# Shaping an antibody interface against a GntR family regulator

The target is a bacterial transcriptional regulator of the GntR family, and the binder is an antibody Fv. All structures and binding effects described here were computed rather than measured in a laboratory.

Target sequence: MSWEIKGDRPVYAQLVEIIGQKIIKNEFPPDSKLPSVRDLAAMAEVNPNTMQKALVELETEGLISSVRTTGKYVTNDVDLIENYKRKLAVKELGAFVRKMKDLGFQVEEIKQLVDKEINDGNSFRN

Starting Fv: VH: EVKLVESGEGLVKPGGSLKLSCAASGFTFSSYSMSWVRQTPEKRLDWVAYILDEFNPKYYADTVKGRFTISRDNARNTLYLQMSSLKSEDTAMYYCTRKIYRGRGQAMAVWGTGTTVTVSS VL: DIVMTQSQKFMSTSVGDRVSVTCKASQNIHNYLAWYQQKSGQSPKVVIYSAHSRYSGVPDRFTGSGSGTDFTLTISNVQSEDLAEYFCHQRINRSGTFGGGTKLEIK

Predicted complex (target, then binder):
């Protein structure tokens, strides 16, 4: 999967989100060893110091942990991964609702649009 | 000291209702997933329900789904189990449990002392 | 549902011996396995989590082994206070299941 970094936000914060999404999508499975800081930085085409900052944040969130002398591992706490997934979903929903209100949609109109999109959304499957 | 204390024991008839409470102390209650586990008279352990620490999604064993409701009040450090349409097979000692510290796995690290529910004609 | 089987309901041993309690899962649960000890009249207590990790305060004589479907709790140098029932439990996803338990008797 490609690493898409935009210029309008701190790079480390985007790396936290991208790696978090890879964990949610099982691209980095629970209890698996992560690539090294250097390898992750090369994959994302970013400075290793920036990648290290992102990994520290992920460790603070509990999504990864250090095993002495071995490296960094994705958590085996699947409830923590589920909570993180829900956190990201709430963030996306909040941004969506804000944008719809800025366009002038009323709450009931937003609900109807979402319901229609979900019912037509069998085409979202890949 | 980390403590969980259940209450609400009772003898009820089939079809009856009962609400269990679990008072938590000695830890930041809102930071932990919580669950109910029961032990039958035959000593079998059955998971009943759990509730996650964030966004509070709730999950139930198939045997209690639709009849039991787990909930929590983080301001009062209390976990609840509302039981309805009780059956004789619901007779057990009910334990409140707290999950192991976040990021350390799935185990139930803290158990309460238990409270007895008896469903009998 | 994932069935957890503890084929030995009772085990007898002597102080100082080594005993192994086994648990088999009906499907792969990786390392999402915990061992619980329950002494008569008490609540269960976690001994091993994540298949191999000792919980805080658990003596070194308790070790967990196995992964996938076959798991073992080994108690070396058994002590009289190890008289208890031992349960395995899996929770790989949103629901969990317990084994039937193994009662350890000490002569």

The site combines a loop at target P29–S32 with a stretch from N76 to V90 that runs from loop into helix. That stretch is acidic at D77, D79 and E82, then turns basic at K85–K87. Residues are numbered sequentially along each chain, without an antibody numbering scheme.

Each candidate was compared with the parent sequence, meaning the best design up to that point. Replacements came in groups, so no outcome can be pinned on just one.

## Around target D79 and its helix

The first candidate, heavy-chain L52→F/R104→L with light-chain N31→D, was predicted to impair binding severely. No reliable pose emerged. In the parent, heavy-chain L52 rested against target D79, E82 and N83, while R104 only grazed the site. Light-chain N31 hydrogen-bonded to target D31, so an aspartate there may have set two negative charges against each other.

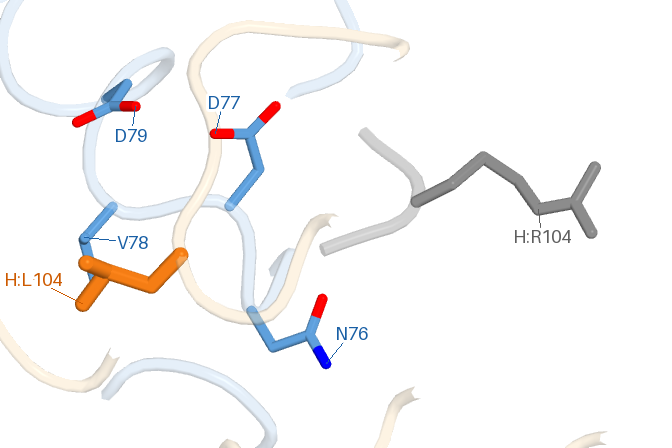
Heavy-chain R104→L, overlaid on the parent's pose near target N76–D79, with the old side chain gray, the new one orange and the target blue. Only one of the repeated predictions is pictured each time, with dashes for its possible hydrogen bonds; some don't hold up in repeat predictions, and the text doesn't count them.

Heavy-chain Y59→R with light-chain Y32→L/R91→D was far inferior by the score. The model could not place this candidate with confidence. Heavy-chain Y59 had been peripheral, but light-chain Y32 had leaned on target V78, and R91 had formed a salt bridge with target D79. Reversing that charge plausibly turned attraction into repulsion.

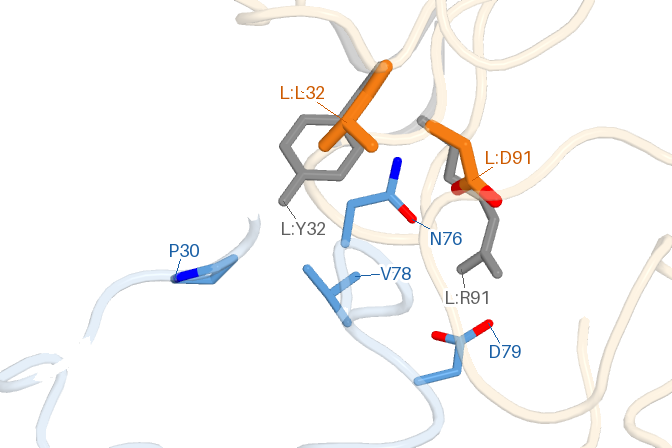
Light-chain Y32→L/R91→D, overlaid on the parent's pose beside target P30, N76, V78 and D79.

Pairing heavy-chain P57→T with light-chain I92→V was predicted to be strongly deleterious. The pose became uncertain. Heavy-chain P57 had sat against target R86, whereas light-chain I92 scarcely reached V78. Proline may help hold its loop in shape, though the contacts alone do not explain so large an effect.

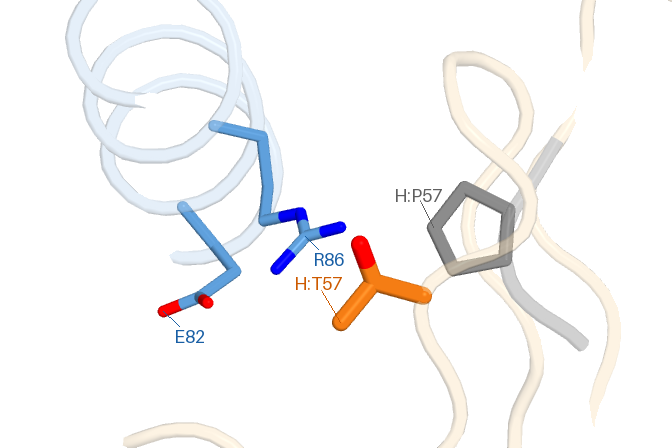
Heavy-chain P57→T near target E82 and R86.

Heavy-chain L52→V/G105→L plus light-chain I92→R was predicted to destabilize the complex greatly, and yielded no dependable pose. Valine offers less reach than the leucine that had touched the target helix. Heavy-chain G105 had made a backbone hydrogen bond to target N76, an approach that a side chain might obstruct.

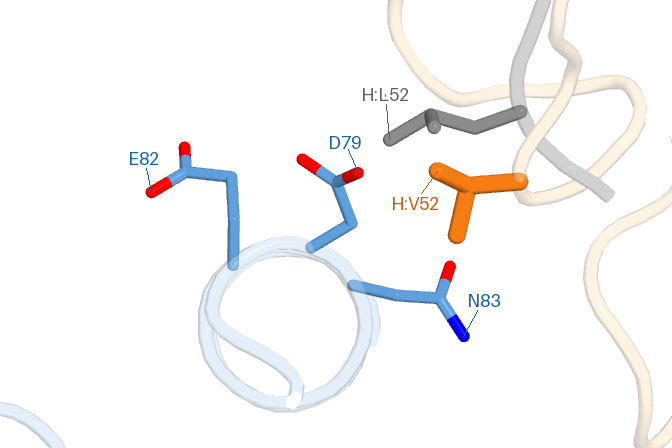
Heavy-chain L52→V beside target D79, E82 and N83.

The combination of heavy-chain Y50→V and light-chain S50→D/I92→Q scored far below the parent. Its placement was unresolved. Heavy-chain Y50 and light-chain I92 had made only glancing contacts, but light-chain S50 had hydrogen-bonded to target N76. Aspartate there may be poorly suited to an already acidic neighborhood.

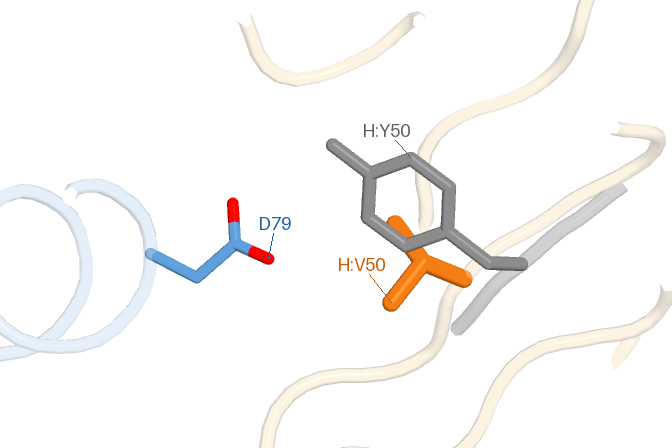
Heavy-chain Y50→V near target D79.

## The light chain and the target's P29–S32 loop

Light-chain H30→R/N31→R/Y32→I was predicted to improve binding greatly. H30 had lacked a stable partner, whereas R30 lay against target P29 and D31 and hydrogen-bonded to the P30 backbone. Light-chain R31 formed a salt bridge and a backbone hydrogen bond with target D31. At light-chain position 32, tyrosine's contact with target V78 gave way to isoleucine's with D31 and N76.

Elsewhere, heavy-chain Y59 gained a hydrogen bond to target E82, although light-chain R94 came near the like-charged target K85. The long, positive arginines probably suited a loop offering both a carboxylate and an accessible backbone. This candidate became the parent.

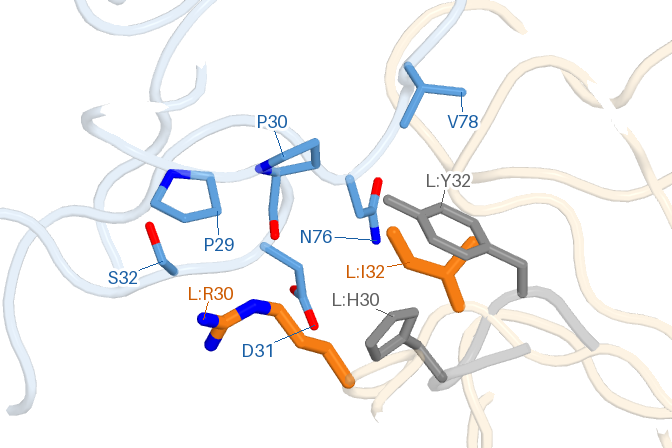
Light-chain H30→R/Y32→I with target P29–S32, N76 and V78.

Heavy-chain D53→N with light-chain R31→K/R91→G was predicted to be highly deleterious. Heavy-chain N53 kept the hydrogen bond to target N83. Light-chain K31 still touched target D31 but formed no salt bridge, suggesting that arginine's geometry mattered as well as its charge. Light-chain G91 gave up the salt bridge to target D79, and heavy-chain K99 lost its own to D77.

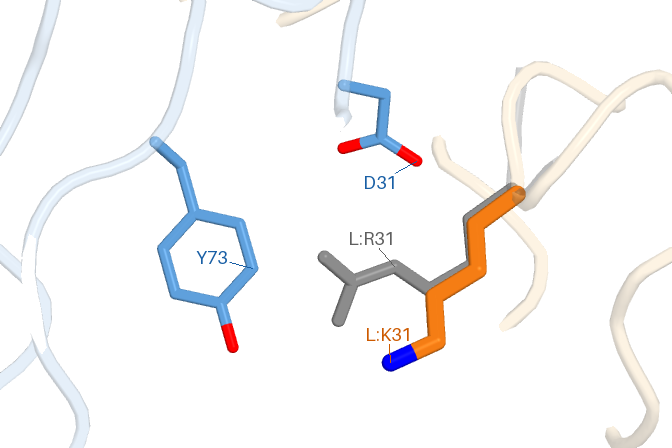
Light-chain R31→K beside target D31 and Y73.

Next came heavy-chain R102→Y/G105→A with light-chain R30→Q, a set far inferior by the score. No credible pose was found. The two heavy-chain residues had only skimmed this parent's target surface, while light-chain R30 had engaged target P29–D31. Shorter, neutral glutamine may have been unable to do the same.

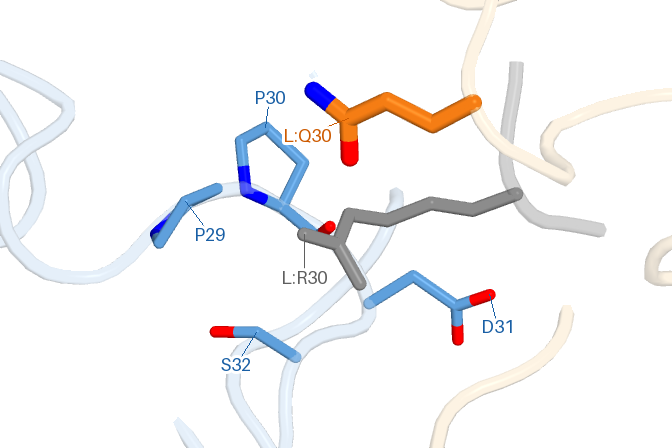
Light-chain R30→Q against target P29–S32.

## The heavy-chain loops along the helix

Heavy-chain F55→L/R104→S was predicted to impair binding sharply. F55 had spread across target R86, K87 and V90, but leucine reached only R86. Position 104 remained marginal, and new hydrogen bonds from heavy-chain Q106 evidently did not compensate. A broad ring probably fits best over valine and the hydrocarbon stems of those basic residues.

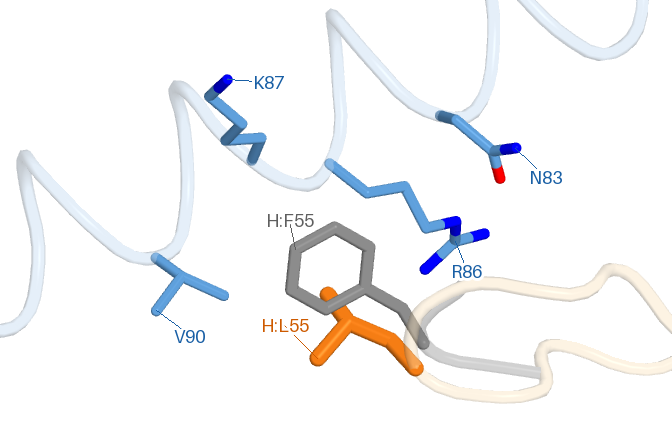
Heavy-chain F55→L with target N83, R86, K87 and V90.

Heavy-chain E54→K/Y101→E was predicted to stabilize the complex. Position 54 touched target N83 before and after, and position 101 had no lasting contact in either form. The new hydrogen bonds appeared elsewhere: heavy-chain S33 to target D79, R102 to the E61 backbone, and Q106 to the D79 backbone. The replaced residues' own contacts do not explain the gain, which may reflect resettled loops. Both replacements were carried into the new parent.

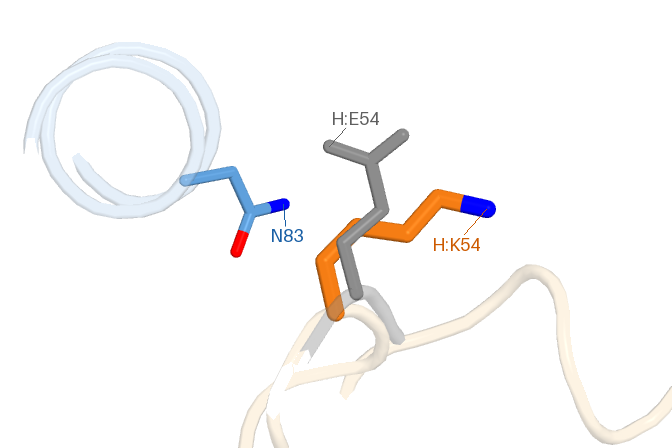
Heavy-chain E54→K beside target N83.

## CDR-H3 and target N76–D79

Heavy-chain S33→Y/G103→D with light-chain R31→V was predicted to destabilize the complex substantially. Heavy-chain Y33 touched target D79 without serine's hydrogen bond. D103 kept the backbone bond to target D77 and added contacts with T75 and L80, but brought negative charge to an acidic patch. Light-chain V31 lost the salt bridge and backbone bond to target D31, and heavy-chain F55 slipped off R86 and V90.

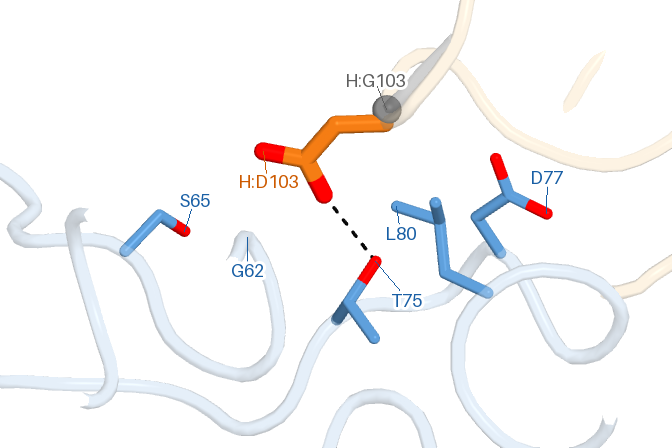
Heavy-chain G103→D among target G62, S65, T75, D77 and L80.

Heavy-chain Q106→V with light-chain N93→G was predicted to be roughly neutral. Valine traded glutamine's hydrogen bonds with target V78 and D79 for contact with D77, while light-chain position 93 stayed at the margin. Heavy-chain K99 also lost its salt bridge to target D79. The contacts do not show why these losses cost so little, and the parent was retained.

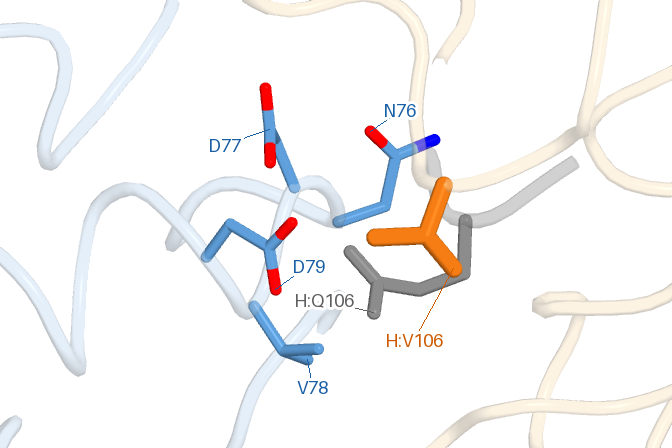
Heavy-chain Q106→V beside target N76–D79.

Heavy-chain Q106→N with light-chain R30→N/R31→N was inferior by the score. Heavy-chain N106 bonded to the backbone of target N76 and V78 but no longer to D79. The light-chain asparagines still hydrogen-bonded to target P30 and D31, yet lacked the arginines' packing and salt bridge. Since position 106 had tolerated valine, the light-chain losses seem the likelier cause.

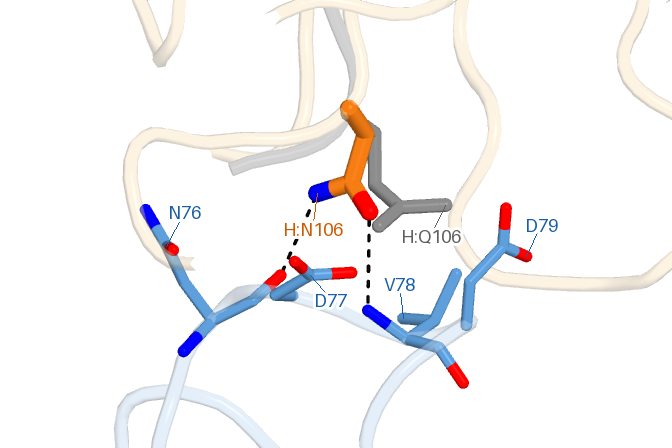
Heavy-chain Q106→N beside target N76–D79.

## CDR-H2 and target D79–V90

Heavy-chain Y50→G/L52→Y/F55→L was predicted to be strongly deleterious. G50 lost a faint contact with target D79, while Y52 kept leucine's packing and added a hydrogen bond to D79. However, L55 only brushed target R86 and V90, and heavy-chain D53 lost its bond to N83. The result again suggested that the helix favors phenylalanine's larger surface.

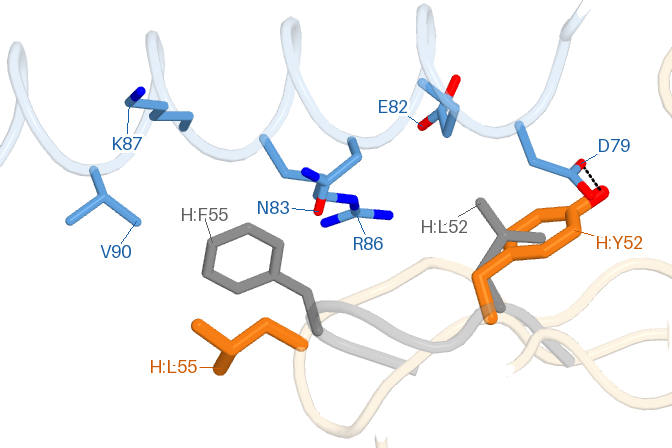
Heavy-chain L52→Y/F55→L along target D79, E82, N83, R86, K87 and V90.

Heavy-chain L52→Y/P57→I was predicted to impair binding. Y52 again hydrogen-bonded to target D79, and I57 touched E82 as well as proline's partner, R86. Meanwhile, heavy-chain K99 lost its salt bridge to target D79, Y59 its hydrogen bond to R86, and K54 its contact with N83. The bulkier residues may have gained contacts at their neighbors' expense.

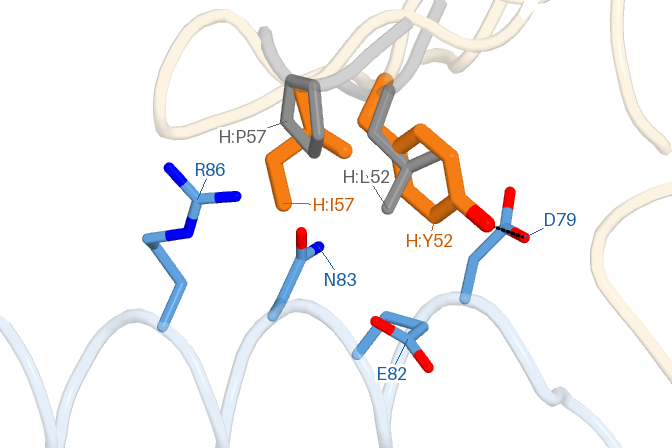
Heavy-chain L52→Y/P57→I near target D79, E82, N83 and R86.

## What the site favors

The best design overall combined light-chain H30→R/N31→R/Y32→I with heavy-chain E54→K/Y101→E. It had a confidently modelled interface and was predicted to bind far better than the starting Fv.

Final Fv: VH: EVKLVESGEGLVKPGGSLKLSCAASGFTFSSYSMSWVRQTPEKRLDWVAYILDKFNPKYYADTVKGRFTISRDNARNTLYLQMSSLKSEDTAMYYCTRKIERGRGQAMAVWGTGTTVTVSS VL: DIVMTQSQKFMSTSVGDRVSVTCKASQNIRRILAWYQQKSGQSPKVVIYSAHSRYSGVPDRFTGSGSGTDFTLTISNVQSEDLAEYFCHQRINRSGTFGGGTKLEIK

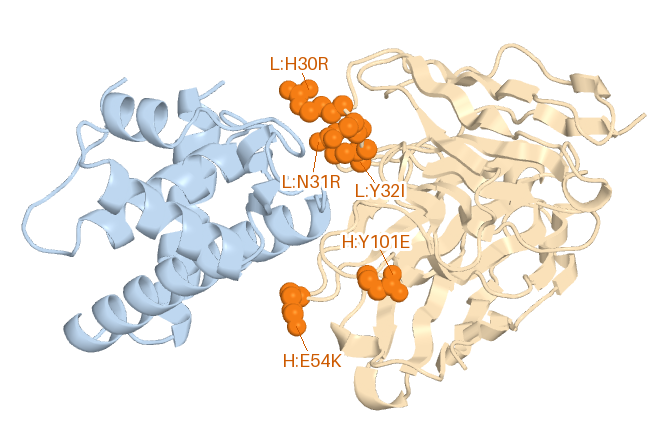
The final complex, with the target pale blue, the binder pale orange and side chains that differ from the start shown as orange spheres.

The predictions favor positive side chains facing the target's acids: light-chain R31 at D31, R91 at D79 and R94 at E82, and heavy-chain K99 at D77 and D79. Light-chain R30 and I32 complete the cover of the P29–S32 loop.

Along the helix, they favor nonpolar packing from heavy-chain L52 and P57 and an aromatic ring at position 55. Heavy-chain S33, D53 and Y59 and light-chain S50 supply hydrogen bonds. Glycines at heavy-chain 103 and 105 appear to suit the close backbone approach to target D77 and N76, while position 106 seems more permissive.

The modelled results argue against placing acids near target D31 or N76–D79, shortening the interface arginines, or shrinking heavy-chain F55. They also discourage adding bulk for one new contact when it may displace existing ones.